The target is a COX assembly mitochondrial protein from flowering plants (Mesangiospermae), or possibly one domain of it: MPEEKQPATTKCDRLQSALMDCHRRIGPGLAREAACRHLNRSLAECLVSVACPEEWEAVRSLCGSGGTGLKRSQCQEAQLSLSVCLSSHQHQLNNPNAE

The starting design is a 68-residue helical minibinder: NLEEEFEETMEMAKEMAEENGMEDELEEAVKEGMEAAKKQSGSSKSSILLSILIHLSIFLLYIQLRNR

Modelled complex:
Amino acid sequence: MPEEKQPATTKCDRLQSALMDCHRRIGPGLAREAACRHLNRSLAECLVSVACPEEWEAVRSLCGSGGTGLKRSQCQEAQLSLSVCLSSHQHQLNNPNAE
Amino acid sequence: NLEEEFEETMEMAKEMAEENGMEDELEEAVKEGMEAAKKQSGSSKSSILLSILIHLSIFLLYIQLRNR
């Protein structure tokens, strides 16, 4: 029986399924990249916004377009914070049974 | 240490890509990180590594969730 849960990641699950379907329809190569690229980017954005929402928002805000030297420095710090947050989630996914 | 994080993440990304037949997607993620760093008005070594690291980390999250 399916469980009635509304996880915050339902959008990401739908995007993951759409991407898998897109890859199934189109073999590897430039055609797959062109046709499925937007799904891949949407899924990546969805995953990072669920895993690291504050860090992702900072990166989007500070790194979205060219800017001043101060904005570039803030962008770099935001990217570092995002990479740290993503790394901690990778450790969680790497099997908690490992001691 | 950014270089240590980069090497560890790159090694894990290569293993996961080989297991899943996604070496092309890994190569694209690295290229996107390099292109993103170029758009940030310069190419310091730290900026390039950080950009690629972020794209590798997102690639790894995708594979790990795909394999759930």
């Amino acid at each position: 029986m399916p469980e009635e849960k509304q996880p915050a990641t339902t959008k990401c699950d739908r995007l993951q399924s759409a991407l898998m379907d897109c890859h199934r329809r189109i073999g590897p190569g430039l055609a797959r990249e062109a046709a499925c690229r937007h799904l891949n980017r949407s899924l990546a954005e969805c995953l990072v916004s669920v895993a690291c929402p504050e860090e992702w928002e900072a990166v989007r805000s500070l790194c979205g377009s060219g800017g001043t030297g101060l904005k570039r420095s803030q962008c770099q710090e935001a990217q570092l914070s995002l990479s740290v947050c993503l790394s901690s989630h990778q450790h969680q996914l790497n099997n908690p049974n490992a001691e | 240490n950014l270089e240590e994080e980069f090497e560890e993440t790159m090694e894990m990304a290569k293993e996961m890509a080989e297991e899943n037949g996604m070496e092309d997607e890994l190569e694209e993620a690295v290229k996107e990180g390099m292109e993103a760093a170029k758009k940030q008005s310069g190419s310091s070594k730290s900026s390039i590594l950080l950009s690629i690291l972020i794209h590798l980390s997102i690639f790894l999250l995708y594979i790990q969730l795909r394999n759930r």

The site is mostly helical. The binder's third helix lies against the target's hydrophobic Leu43, Ala44, Leu47, Leu82 and Leu86 and its polar Gln79, Ser83 and Gln90. From the second helix, binder Glu32 forms salt bridges with target Arg37 and Arg41. All structures and binding effects here are computed, not measured.

## Trial 1: Positions 64 and 65

Gln64→Ile with Leu65→Gly lowers predicted affinity. Isoleucine cannot keep Gln64's hydrogen bond to target Asn94, and glycine tends to destabilize helices. Either could matter, but the variant cannot be placed reliably on the target. The starting sequence remains the working design.

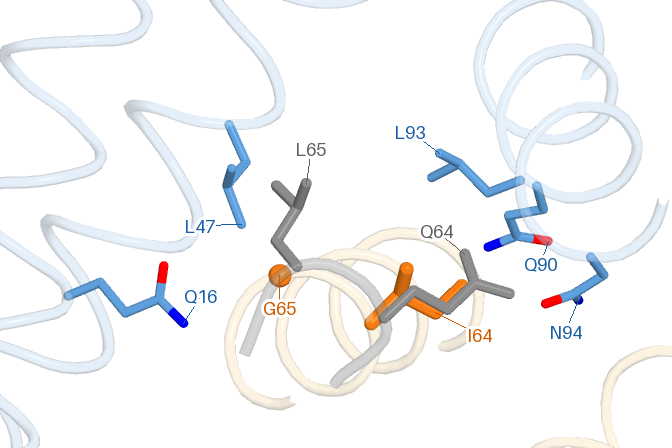
Gln64→Ile and Leu65→Gly, with old side chains in gray, new ones in orange, and target residues including Leu47, Leu93 and Asn94 in blue. These views use one predicted model apiece and draw its polar contacts as dashes; the text goes by what most predictions agree on, which may be fewer bonds.

## Trial 2: Positions 5 and 58

Glu5→Phe and Ile58→Met are predicted to diminish binding and are dropped. Glu5 only grazes target Ser87, whereas Ile58 rests against target Ala44 and Leu86. Flexible methionine may fit that patch less well, though there is no dependable model of the new contacts.

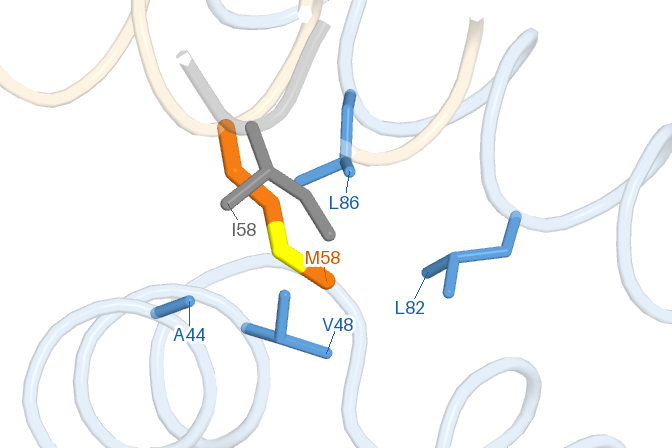
Ile58→Met among target Ala44, Val48, Leu82 and Leu86.

## Trial 3: Positions 47, 62 and 66

With Ser47→Glu, Tyr62→Lys and Arg66→Leu, predicted affinity rises sharply. Ser47 hardly reaches the target, while glutamate forms a salt bridge with its Arg72. Lysine keeps tyrosine's contacts with target Leu43 and Leu47 and adds hydrogen bonds to Asn40 and, through backbone, Gln16. Leu66 settles against target Gln16 and Met20, which arginine only brushes. All three mutations enter the working design, their separate contributions unresolved.

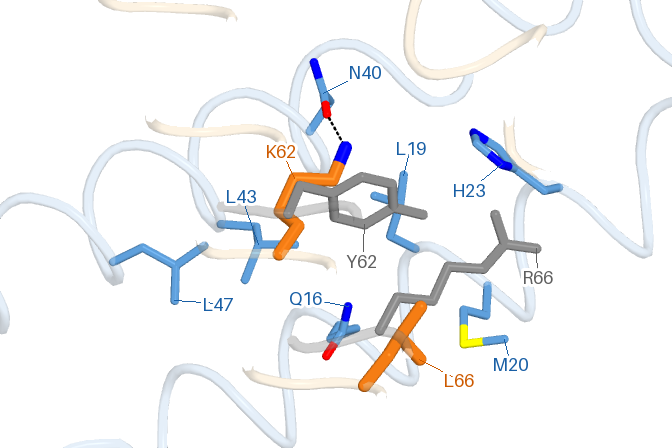
Tyr62→Lys and Arg66→Leu with target Gln16, Met20, Asn40, Leu43 and Leu47.

## Trial 4: Positions 47 and 57

Glu47→Ser with Ser57→Thr leaves predicted binding essentially unchanged, so the working design stands. Threonine meets target Leu86 as serine does. The salt bridge to target Arg72 disappears, suggesting it is dispensable, although new contacts around binder Met22 may compensate.

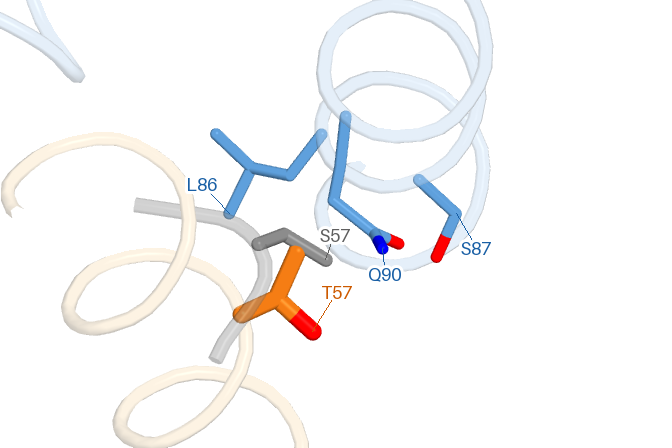
Ser57→Thr beside target Leu86, Ser87 and Gln90.

## Trial 5: Positions 50 and 64

The variant with Leu50→Tyr and Gln64→Tyr is predicted to bind far more weakly and is set aside. Position 50 still touches target Gln76, Gln79 and Leu80, and position 64 target Leu93. Elsewhere, binder Lys62 loses its bond to target Gln16, and binder Leu66 its contact with target Met20, so the bulky rings may unsettle the helix.

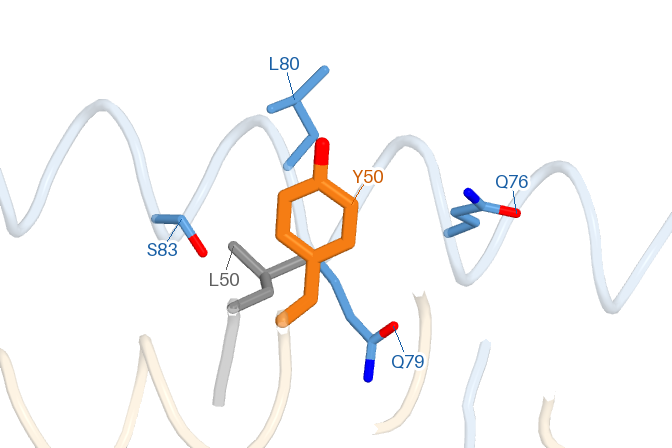
Leu50→Tyr with target Gln76, Gln79, Leu80 and Ser83.

## Trial 6: Positions 54 and 65

After Ile54→Leu and Leu65→Lys, predicted affinity is about the same. Leu54 retains contact with target Gln79 and Leu82. Lys65 gains a salt bridge to target Asp13 but gives up leucine's contact with target Cys12. Gains and losses may cancel, and neither mutation is kept.

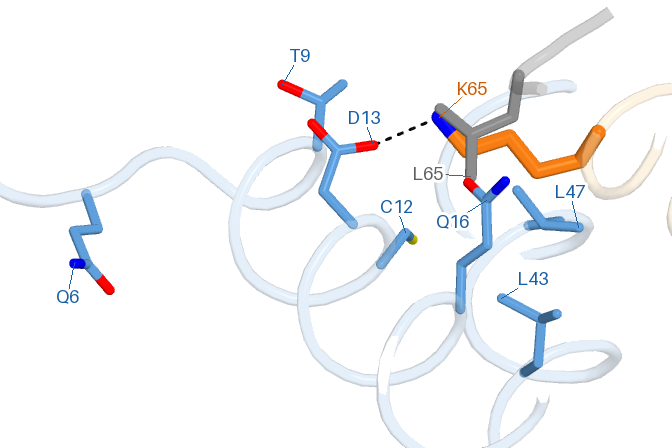
Leu65→Lys near target Cys12, Asp13, Gln16 and Leu47.

## Trial 7: Positions 40 and 57

Gln40→Ser and Ser57→Lys are predicted to boost binding, and both join the working design. Ser57 simply leans on target Leu86. Lysine keeps that contact and adds hydrogen bonds to target Ser83, Ser87 and, through backbone, Gln90. Position 40 stays marginal, so lysine's reach toward these polar groups is the likelier explanation, though it is not tested alone.

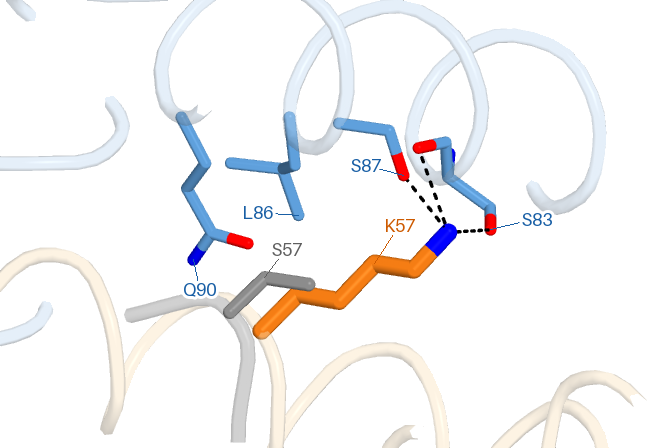
Ser57→Lys with target Ser83, Leu86, Ser87 and Gln90.

## Trial 8: Positions 58 and 61

Ile58→Tyr with Leu61→Thr greatly reduces predicted binding and is discarded. In the working design, Ile58 nestles among target Ala44, Val48 and Leu86, while binder Leu61 covers target Leu47. No trustworthy arrangement emerges for the variant, but tyrosine may be too large for this hydrophobic patch, and threonine too small and polar.

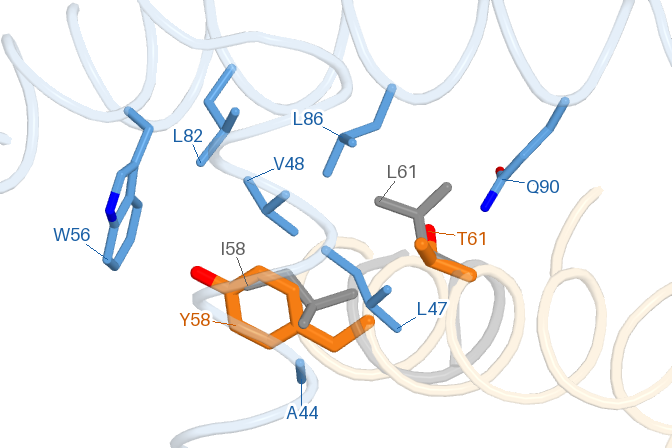
Ile58→Tyr and Leu61→Thr with target Ala44, Leu47, Val48 and Leu86.

## Trial 9: Positions 15 and 53

With Glu15→Lys and Leu53→Ile, predicted affinity holds roughly steady, and neither is adopted. Both positions look peripheral: residue 15 has no lasting target contact in either form, and residue 53 only skims target Ser83.

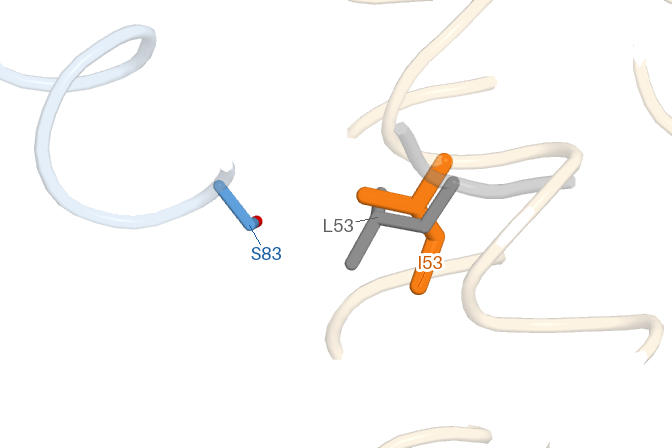
Leu53→Ile beside target Ser83.

## Trial 10: Positions 5 and 66

Glu5→Gln and Leu66→Arg make little difference to predicted binding and are not retained. Position 5 stays at the fringe. Arginine, like leucine, lies against target Met20, and it makes a backbone hydrogen bond with target Gln16. Its long hydrocarbon stem may stand in for leucine.

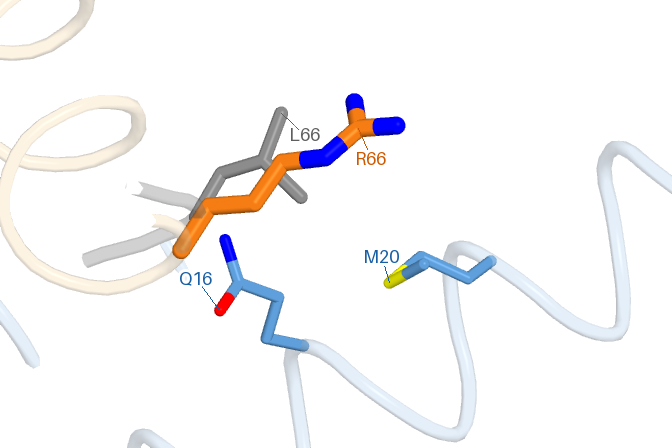
Leu66→Arg with target Gln16 and Met20.

## Trial 11: Positions 61 and 66

With Leu61→Asn and Leu66→Asp, predicted affinity falls steeply. Position 61 loses its hold on target Leu47, and position 66 on target Met20. Short polar side chains probably cover these hydrophobic residues poorly, and the working design keeps both leucines.

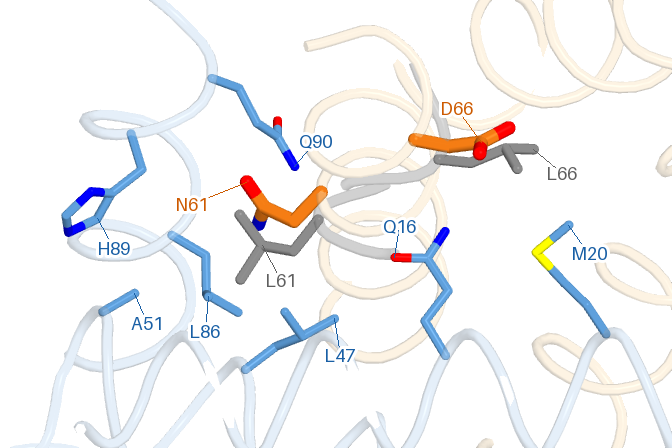
Leu61→Asn and Leu66→Asp with target Gln16, Met20, Leu47 and Leu86.

## Trial 12: Positions 57, 62 and 65

Lys57→Tyr, Lys62→Gln and Leu65→Asp give much lower predicted affinity and are rejected. Tyr57 lacks the hydrogen bonds to target Ser83 and Ser87, Gln62 lets go of target Leu43 and Leu47, and Asp65 scarcely reaches target Gln16. The whole binder also shifts, so no single mutation can be blamed.

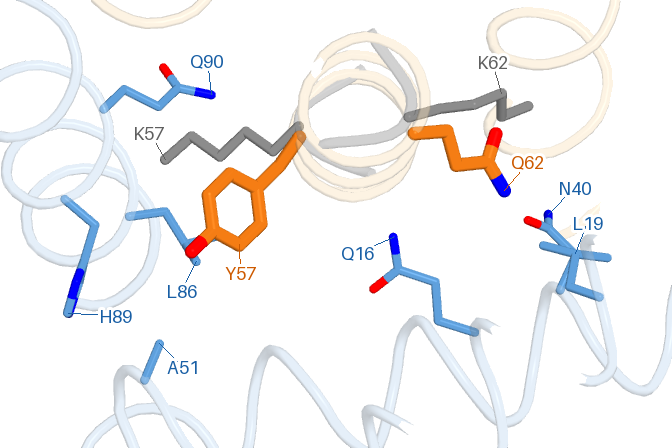
Lys57→Tyr and Lys62→Gln near target Gln16, Asn40, Leu86 and Gln90, with the old binder overlaid on the new pose.

## Trial 13: Positions 40 and 47

Ser40→Ala with Glu47→Gln leaves predicted binding about level, and the working design stays. Position 40 remains in faint contact with target Cys63. Glutamine forfeits the salt bridge to target Arg72 and the hydrogen bond to Gln76, again suggesting these links add little.

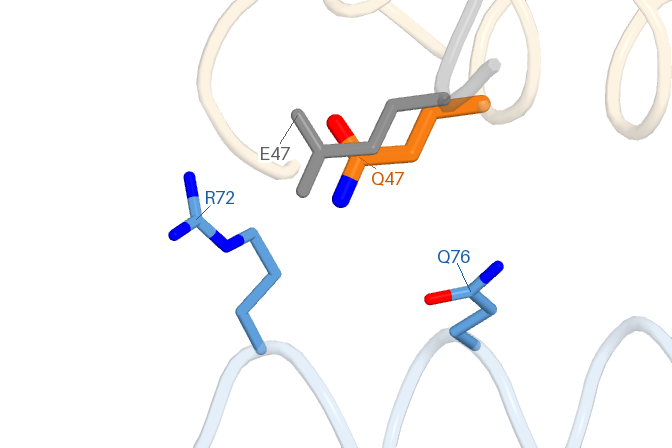
Glu47→Gln with target Arg72 and Gln76.

## Trial 14: Positions 41 and 50

Carrying Ser41→Gly and Leu50→Gln, the binder is predicted to bind more tightly, and both mutations pass into the working design. Glutamine trades leucine's packing against target Gln79 and Leu80 for a hydrogen bond to the backbone of Gln79. Gly41 comes just within reach of target Arg72 and may relax the binder's loop. Either change could contribute.

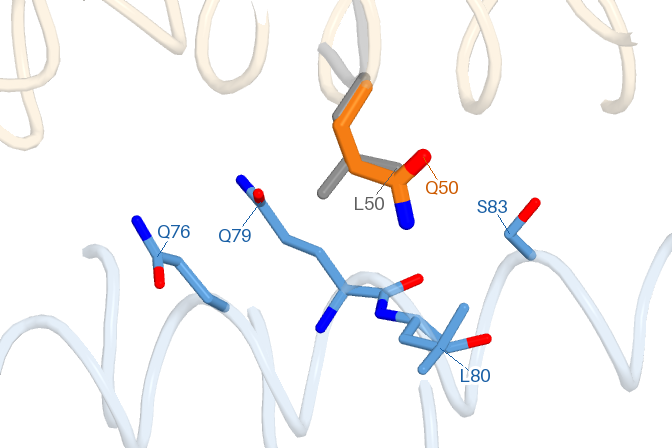
Leu50→Gln with target Gln76, Gln79, Leu80 and Ser83.

## Trial 15: Positions 22, 57 and 66

Met22→Leu, Lys57→Asn and Leu66→Trp are predicted to diminish binding severely and are dropped. Position 22 stays marginal, and tryptophan keeps leucine's contacts with target Gln16 and Met20. The shorter asparagine loses the hydrogen bonds to target Ser83 and Ser87, a plausible cause, though binder Gln50 and Gln64 also lose bonds to the target's backbone.

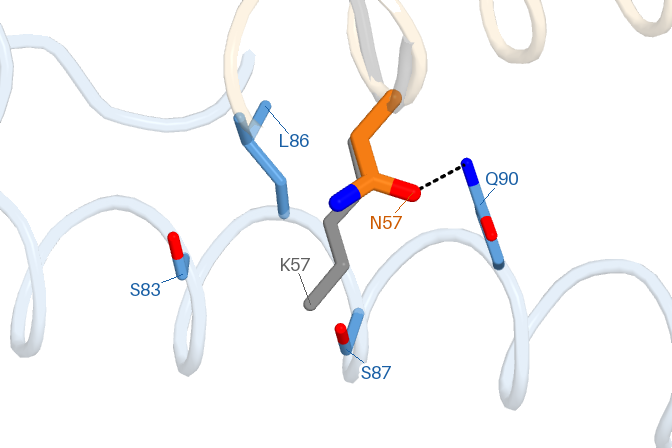
Lys57→Asn with target Ser83, Leu86, Ser87 and Gln90.

## Trial 16: Positions 47 and 53

Glu47→Ser with Leu53→Ser sharply reduces predicted binding, and neither is kept. Position 47 loses target Arg72 and Gln76, and binder Gln50 its bond to target Gln79. Since Glu47→Ser is tolerated in trial 4, suspicion falls on Ser53. Leu53's slight contact with target Ser83 hardly explains the loss, but serine may support the binder's fold less well.

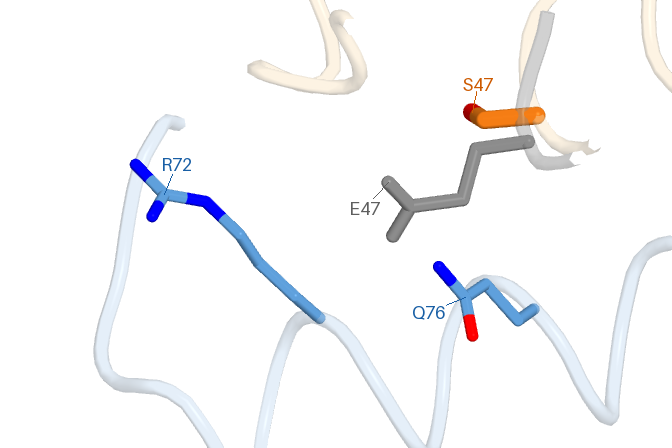
Glu47→Ser with target Arg72 and Gln76.

## Trial 17: Positions 53, 57 and 66

For Leu53→Phe, Lys57→Arg and Leu66→Phe, predicted affinity is far lower, and the working design is retained. Phe53 remains peripheral, while Phe66 adds contact with target Leu19. Arginine preserves the charge but not the hydrogen bonds to target Ser83 and Ser87, hinting that lysine's compact amino group fits better there.

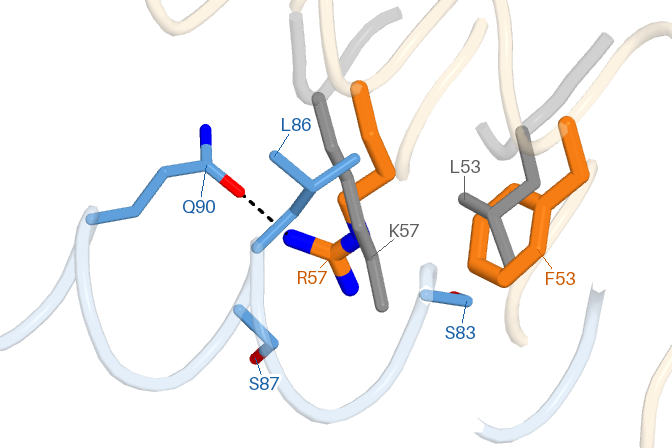
Lys57→Arg and Leu53→Phe with target Ser83, Leu86, Ser87 and Gln90.

## The resulting design

The best design in the series comes from trial 14: NLEEEFEETMEMAKEMAEENGMEDELEEAVKEGMEAAKKSGGSSKSEILQSILIHLKIFLLKIQLLNR

It carries Gln40→Ser, Ser41→Gly, Ser47→Glu, Leu50→Gln, Ser57→Lys, Tyr62→Lys and Arg66→Leu, and its predicted affinity is far higher than the starting design's.

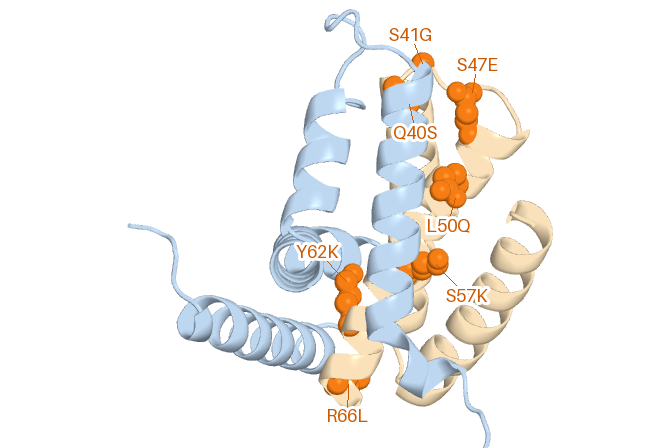
The whole final complex, with the target pale blue, the binder pale orange, and side chains that differ from the start as orange spheres.

## What this target wants

The predictions favor a helix with an aliphatic center: binder Ile54, Ile58 and Leu61 against target Ala44, Leu47, Val48, Leu82 and Leu86. Beside it they favor lysines that both pack and hydrogen-bond, at 57 toward target Ser83 and Ser87, and at 62 toward target Asn40. Glutamine at 50, paired with glycine at 41, suits the region around target Gln79, while leucine or arginine at 66 covers target Met20. Acidic residues on the second helix meet target Arg32, Arg37 and Arg41, though no trial tests them. The salt bridge from binder Glu47 appears optional.

Because the mutations come in groups, the cautions are inferences. The predictions disfavor variants with larger residues at 58, aromatics at 50, 64 or 66, short polar residues at 53, 61 or 66, glycine or aspartate at 65, or tyrosine, asparagine or arginine in place of Lys57.